Our target was a Roadblock/LAMTOR2 domain-containing protein from Thermoleophilia. The site combined the face of a helix with the exposed edge of a neighbouring strand, and the binder was a nanobody.

The target sequence: MRPPASTPALALRDLSELTTDVRAAIVLGTDGSLLAAEPERGDLGERLRELTLAVLEGADAAGGEPPTEVEIATQAGAVYVVRGKGSALALVAGRFTLSSLMRYDLRRMLADLGEGSG

The starting nanobody: QVQLVESGGGLVQPGGSLRLSCAASGFTSDIFLMAWFRQAPGKEREGVSWLVIRTGSTTYVDSVKDRFTISRHNANNTVYLQMNMLKPEDTAIYYCAAFVRLGSPELLRLYLYWGQGTQVTVSS

Folding the sequences together gives this model.
């Protein structure tokens, strides 16, 4: 059992080691700032951040109870977004990833970040 | 037969204006969010502006804020992007995108559809 991640960057590396077919992932703070991205190349993290924030803002504006999980299906795969009290996670995965398992892994990682912060 | 059709692209001088249109038809499920993306030569496709259909809420990336306005014709599912004070950096193929709601209310599940794109060229 791995120890809980102490930083957003370590959480993303742990997620990448536990889950296959991950193309990109980010951790966002409550203000929407980009706390970590994997991979850390080019503007990929910022582009995923922009998509994530737009979708979450749209979800919040739609009324009713704000969702804590969003899945965006595409022809190439899916984008999974989960959020909690202090952070949000977004992950781009290929077509053959099981969505329920992915959401479970992201939920667990998000909880580890919250427990670490305390 | 789901269809997103962009129009209004063209060649314009720096400082000029263009208005893009996106007509959405054939959608049997609720369109949750309409968006404009763009792809410059040699770059990846990036978001530009988003409009929540139910509430009219709008969002823009910083680089186009105060220059671009996304809006909607309330009668016919047409979304517009008014682009003012255009710069050479705005040169790109502009794509309309629709995020269509699927599944149950406990999980927000969306499917992303794309239009064919319309070319915008800002050149002196």
């Amino acid at each position: 059992m791995r120890p809980p991640a102490s930083t957003p960057a370590l959480a993303l590396r742990d997620l990448s080691e536990l889950t296959t077919d991950v193309r990109a992932a980010i951790v966002l703070g409550t203000d929407g700032s980009l706390l970590a991205a994997e991979p850390e190349r080019g503007d990929l993290g910022e582009r995923l951040r922009e998509l994530t924030l737009a979708v979450l803002e749209g979800a919040d504006a739609a009324g009713g109870e704000p969702p804590t999980e969003v899945e965006i299906a595409t022809q190439a795969g899916a984008v999974y977004v989960v959020r909690g009290k202090g952070s949000a996670l977004a992950l781009v995965a290929g077509r053959f990833t099981l969505s329920s398992l992915m959401r479970y892994d992201l939920r667990r990682m998000l909880a580890d970040l919250g427990e670490g912060s305390g | 037969q789901v269809q997103l059709v962009e129009s209004g692209g063209g060649l314009v001088q720096p400082g000029g204006s263009l208005r893009l249109s996106c007509a959405a038809s054939g959608f049997t499920s609720d369109i949750f969010l309409m968006a404009w993306f763009r792809q410059a030569p040699g770059k990846e496709r990036e978001g530009v502006s988003w409009l929540v259909i139910r509430t009219g809420s709008t969002t823009y990336v910083d680089s186009v804020k105060d220059r671009f306005t996304i809006s909607r014709h309330n009668a016919n599912n047409t979304v517009y992007l008014q682009m003012n004070m255009l710069k050479p950096e705005d040169t790109a193929i502009y794509y309309c995108a629709a995020f269509v709601r699927l599944g149950s209310p406990e999980l927000l599940r969306l499917y992303l559809y794309w239009g064919q794109g319309t070319q915008v060229t800002v050149s002196s």

At the outset, the nanobody's CDR1 and CDR2 loops lay against the target helix from Glu50 to Ala62, while CDR3 paired with the strand backbone at Glu71 and Ala73. Numbering runs sequentially along each chain, without an antibody scheme. Every structure and outcome here was computed, and none was tested experimentally. Each mutant was built on, and compared with, the best design so far, which I'll call the incumbent.

## Mutant 1

We began in CDR3 with L107F, L108A and Y111H. Leu107 had touched the target's Glu69 and Arg103, Leu108 its Pro67 and Val70, and Tyr111 its Ala73. Predicted binding was weaker, so the starting design stayed. Phe107 added target Glu71 and Ala108 gained a backbone hydrogen bond, but His111 only grazed Ala73. The smaller side chains may have buried too little surface.

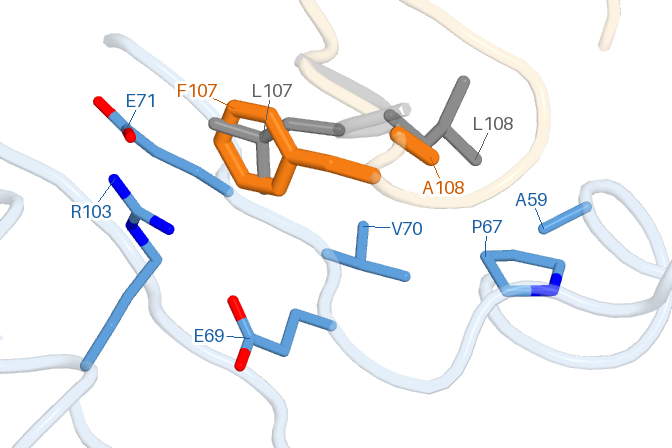
L108A and L107F near target Pro67, Glu69, Val70 and Arg103, with old side chains gray, new ones orange and target residues blue. Dashes in these pictures mark polar contacts in a single prediction; the text goes by what most predictions agree on, which may be fewer bonds.

## Mutant 2

W50R and T55H altered CDR2, where Trp50 had rested on target Glu50 and Ala54, and Thr55 had brushed Ala61 and Ala62. The modelled interface deteriorated. Arg50 formed a salt bridge with target Glu57, and His55 hydrogen-bonded to the backbone of Ala61, but these polar gains perhaps could not repay the loss of an aromatic ring.

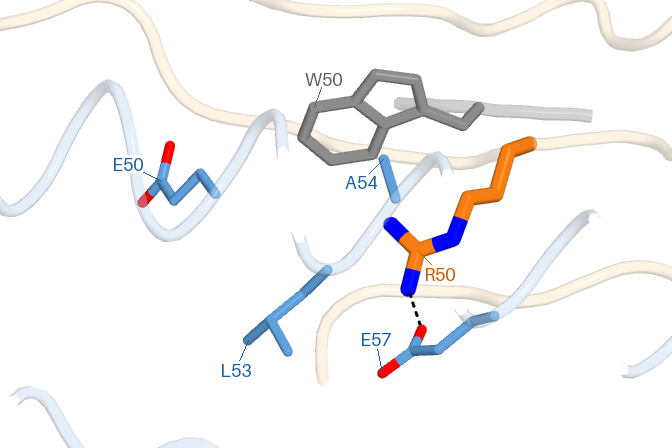
W50R beside target Glu50, Ala54 and Glu57.

## Mutant 3

Next came F32D, L110F and L112I. Phe32 had covered target Gly58, Ala59 and Ala62, while the leucines had bonded to the strand backbone and touched Ile72 and Thr74, respectively. Computed binding went down sharply, leaving no reliable placement. Charge against a nonpolar patch and crowding at the strand were both plausible causes.

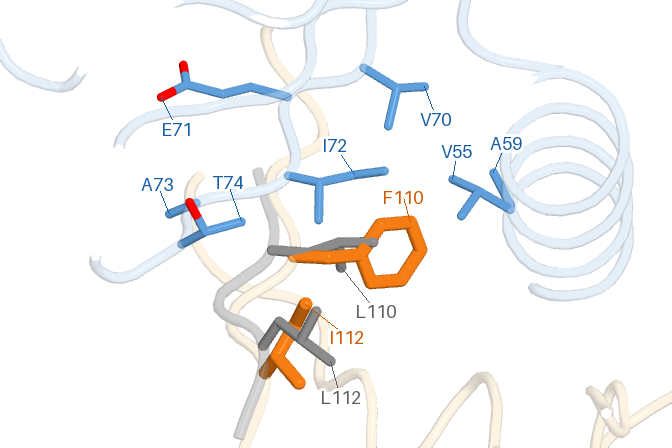
L110F and L112I along the target strand from Val70 to Thr74.

## Mutant 4

F32L and W50F trimmed the aromatics facing the helix: Phe32 over target Gly58, Ala59 and Ala62, and Trp50 over Glu50 and Ala54. Predicted binding was stronger, and this became the incumbent. Leu32 retained Gly58 and Ala62, Phe50 reached target Leu51, and the binder's Leu33 settled onto Ala54 and Val55. Smaller hydrophobic groups may have let the loops sit closer.

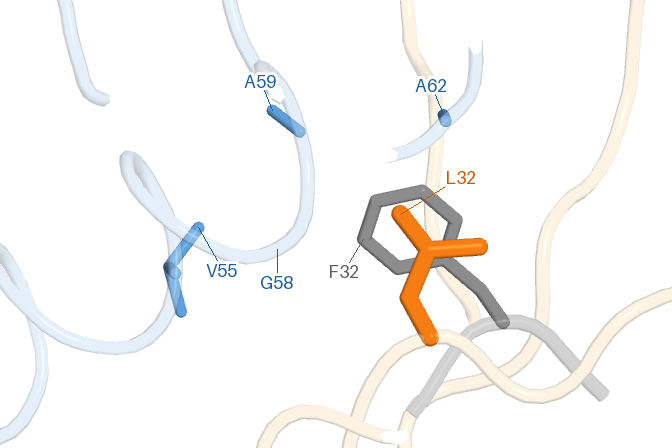
F32L facing target Gly58, Ala59 and Ala62.

## Mutant 5

L32A, alone, shortened the side chain lying on target Gly58 and Ala62. Predicted binding was reduced, and leucine stayed. Ala32 made no lasting contact, presumably because a methyl group could not reach the helix.

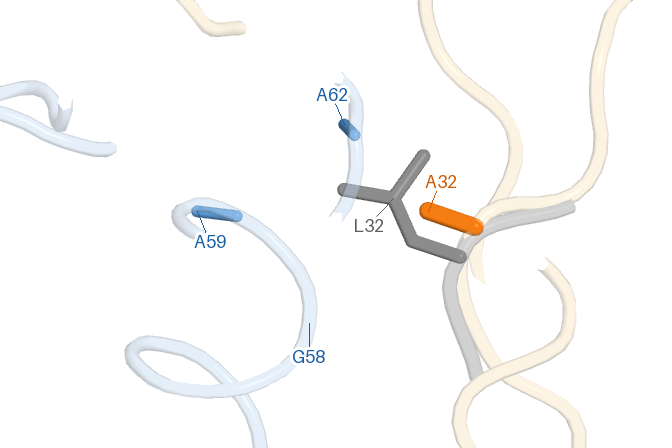
L32A opposite target Gly58, Ala59 and Ala62.

## Mutant 6

R101E came with L110Y. Arg101 had skimmed target Ala62, while Leu110 had lain against Val70 and Ile72, with backbone bonds to Glu71 and Ala73. The modelled interface deteriorated greatly. Neither new residue held a stable contact, the nanobody shifted, and CDR1 lost helix contacts. Tyrosine's bulk was a possible cause, although the charge reversal could have contributed.

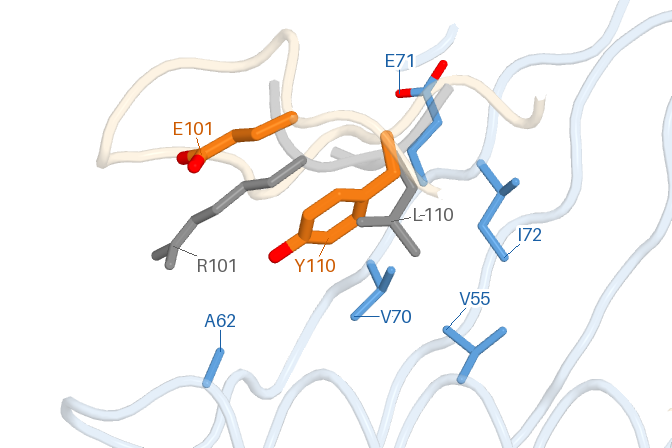
L110Y and R101E with target Ala62, Val70 and Ile72.

## Mutant 7

Here T55K accompanied L110Y. Thr55 had hydrogen-bonded to target Glu57, and Leu110 had held the strand from Val70 to Ala73. Predicted binding was far weaker. Lys55 touched Glu57 without that bond. Tyr110 kept the strand pairing and reached target Ala59, but the binder's Phe99 and Phe107 lost contacts, suggesting that the ring displaced its neighbours.

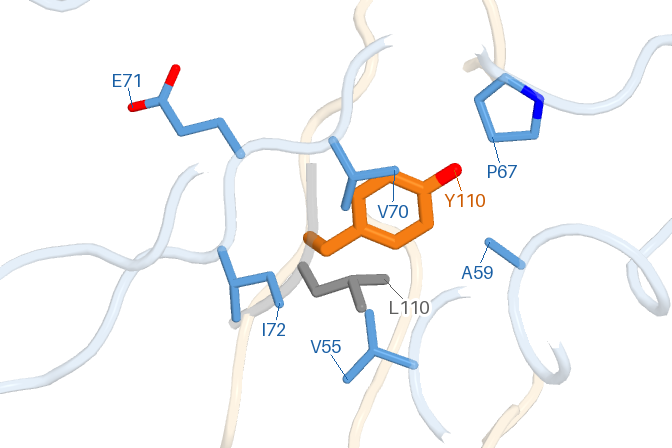
L110Y among target Ala59, Val70 and Ile72.

## Mutant 8

E106R reversed the charge of a CDR3 residue with no regular partner on the target. Predicted binding was essentially unchanged, and the incumbent stood. Arg106 found no partner either, which probably explained the indifference. Framework salt bridges to target Arg41 and Arg47 appeared without evident net benefit.

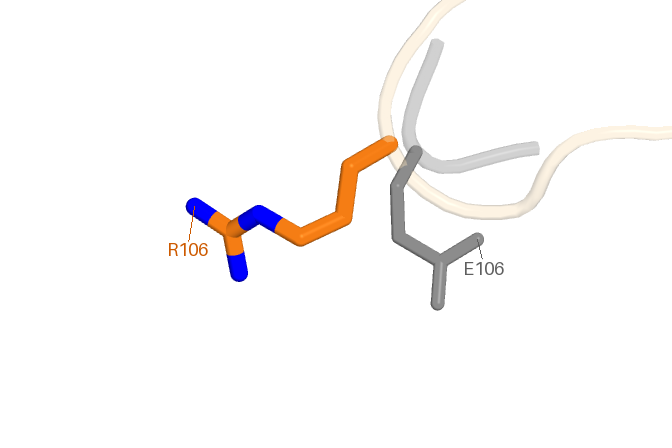
E106R, with no target residue near enough to draw.

## Mutant 9

V52I enlarged a CDR2 side chain resting on target Glu57 and Gly58. Computed binding went up, and isoleucine was carried forward. Its partners were the same, so the contacts alone did not explain the gain. Glycine leaves a hollow on a helix, and the extra carbon may have filled it better.

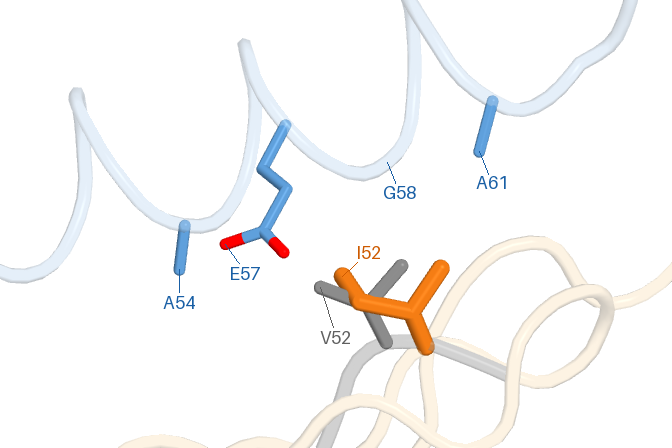
V52I next to target Glu57 and Gly58.

## Mutant 10

Back in CDR3 came L107F, Y111Q and L112H. Leu107 had met target Glu69 and Arg103, Tyr111 had met Ala73, and Leu112 had leaned on Thr74. Predicted binding was weaker. Phe107 added Glu71 and Gln111 bonded to the Ala73 backbone, but His112, while keeping its backbone bond, let go of Thr74. That lost packing may have outweighed the gains.

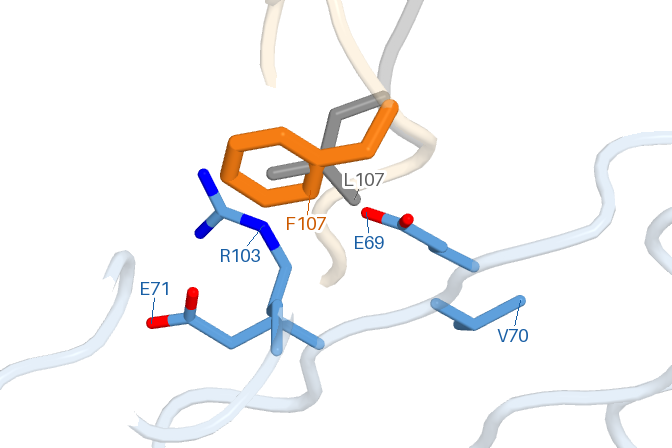
L107F beside target Glu69, Glu71 and Arg103.

## Mutant 11

L33Y, R54Y and L110H involved all three loops. Leu33 had touched target Ala54, Val55 and Gly58, the binder's Arg54 had bonded to the Ala61 backbone, and Leu110 had gripped the strand. Computed binding went down steeply, and the complex could not be modelled with confidence. Polar rings in place of leucines probably suited these nonpolar surfaces poorly.

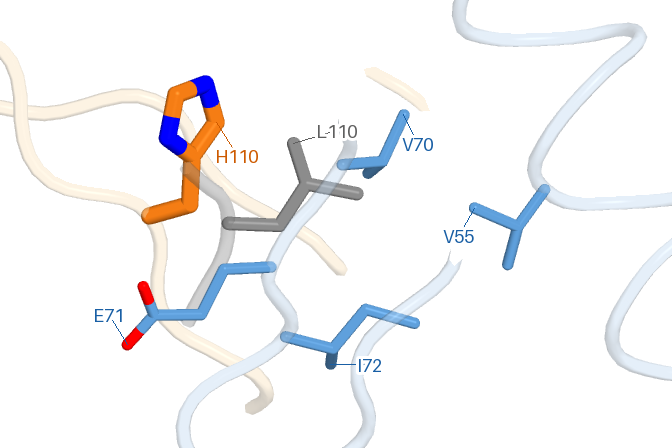
L110H, overlaid on the incumbent's pose, near target Val55, Val70 and Ile72.

## Mutant 12

L32V was paired with F99H. Leu32 had touched target Ala62, and Phe99 had bridged helix and strand through Leu51, Val55 and Ile72. Predicted binding was greatly reduced, with no trustworthy arrangement to inspect. Histidine may have been too polar for that seam, and valine too short for the helix.

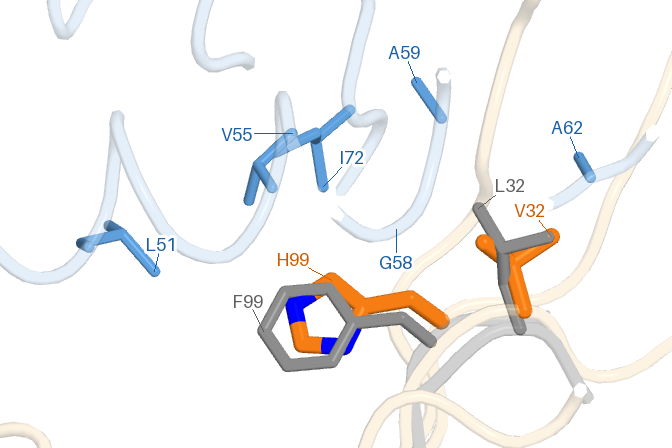
L32V and F99H with target Leu51, Val55, Ala62 and Ile72.

## Mutant 13

Then came L33K, T59P and R109Q. Leu33 had covered target Ala54, Val55 and Gly58, Thr59 had grazed Ala54 and Glu57, and Arg109 had formed a salt bridge with Glu71. The modelled interface deteriorated severely, and the nanobody's position became uncertain. A buried charge, a proline-distorted backbone or the missing salt bridge could each have been responsible.

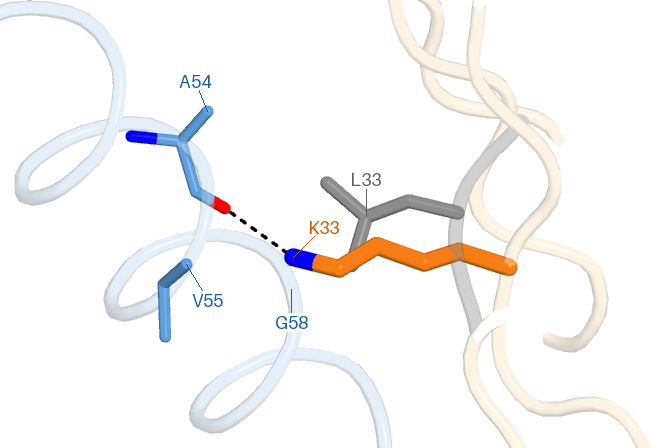
L33K facing target Ala54, Val55 and Gly58.

## Mutant 14

T59N, R101I and L107F arrived together. Thr59 had lightly touched target Ala54 and Glu57, Arg101 had skimmed Ala62, and Leu107 had rested on Glu69 and Arg103. Predicted binding was improved, and all three substitutions were kept. Asn59 hydrogen-bonded to Glu57, Ile101 had no consistent contact, and Phe107 added Glu71. The new bond plausibly helped, but no substitution was isolated, and L107F had also appeared in two losing mutants.

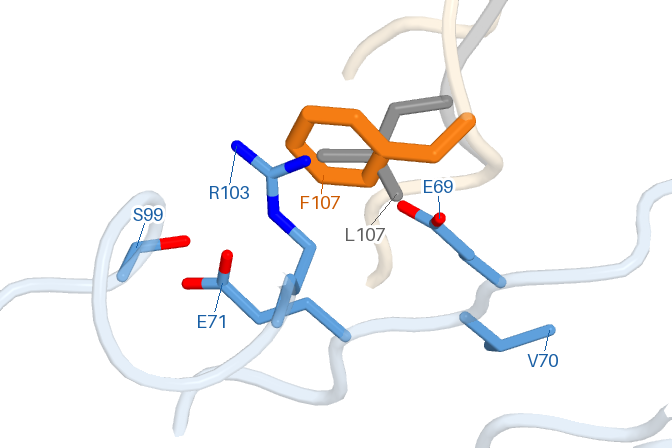
L107F among target Glu69, Glu71, Ser99 and Arg103.

## Mutant 15

This mutant combined L32V, I52R and L110P. Leu32 had contacted target Gly58 and Ala59, Ile52 had covered Glu57 and Gly58, and Leu110 had backbone bonds to Glu71 and Ala73. Predicted binding was much weaker, and no dependable complex emerged. Proline lacks the amide hydrogen used in strand pairing, a likely problem, although the helix-facing substitutions could also have hurt.

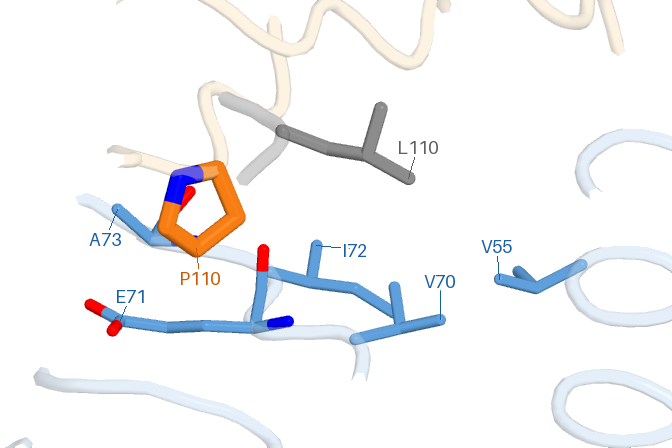
L110P, overlaid on the incumbent's pose, beside target Val70 through Ala73.

## Mutant 16

P105G, E106R and Y111Q all fell in CDR3. Pro105 and Glu106 had lacked stable contacts, while Tyr111 had lain on target Ala73 and Thr74. The modelled interface improved, making this the incumbent. Gly105 brushed target Glu65 and Pro67, Arg106 paired backbone to backbone with Thr68 and Glu69, and Gln111 bonded to the Ala73 backbone. Since E106R alone had been neutral earlier, removing proline may have freed the loop to extend the pairing.

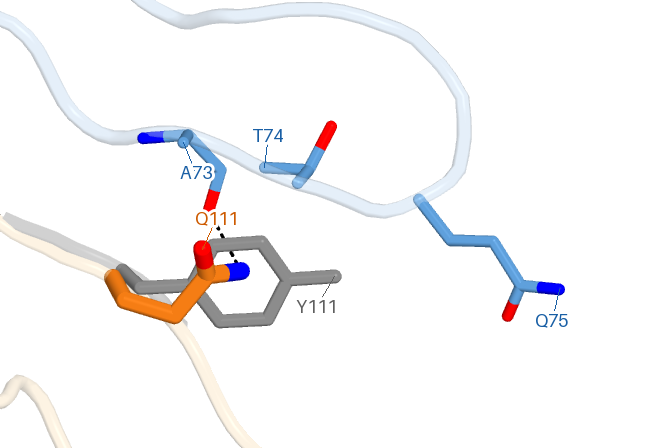
Y111Q near target Ala73, Thr74 and Gln75.

## What the predictions favored

Mutant 16 was the best overall, with far stronger predicted binding than the start and a confidently modelled interface. It carried F32L, W50F, V52I, T59N, R101I, P105G, E106R, L107F and Y111Q.

Its sequence: QVQLVESGGGLVQPGGSLRLSCAASGFTSDILLMAWFRQAPGKEREGVSFLIIRTGSTNYVDSVKDRFTISRHNANNTVYLQMNMLKPEDTAIYYCAAFVILGSGRFLRLQLYWGQGTQVTVSS

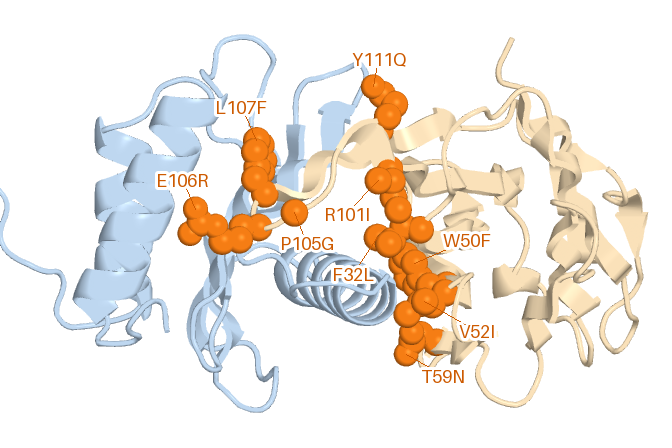
The whole final complex, with the target pale blue, the binder pale orange and side chains that differ from the start as orange spheres.

So what did this target want? Along its strand, from Thr68 to Ala73, the predictions favored backbone pairing through binder positions 106, 108, 110 and 112, with leucines at the last three. Phe107 and Gln111 added packing and a hydrogen bond, and Phe99 covered the hydrophobic seam between strand and helix.

Against the helix, they favored closely fitting nonpolar side chains on the binder: leucine at 32 and 33, phenylalanine at 50 and isoleucine at 52. Polar groups belonged around that core, where Ser57 and Asn59 met target Glu57, Arg54 met the backbone at the helix end, and Glu44 met target Arg41 and Arg47.

The predictions argued against shrinking binder position 32 to alanine, and against putting charged or polar groups into the hydrophobic core. Above all, they favored leaving Leu110 alone: it was never changed in isolation, but every mutant that replaced it had far weaker predicted binding.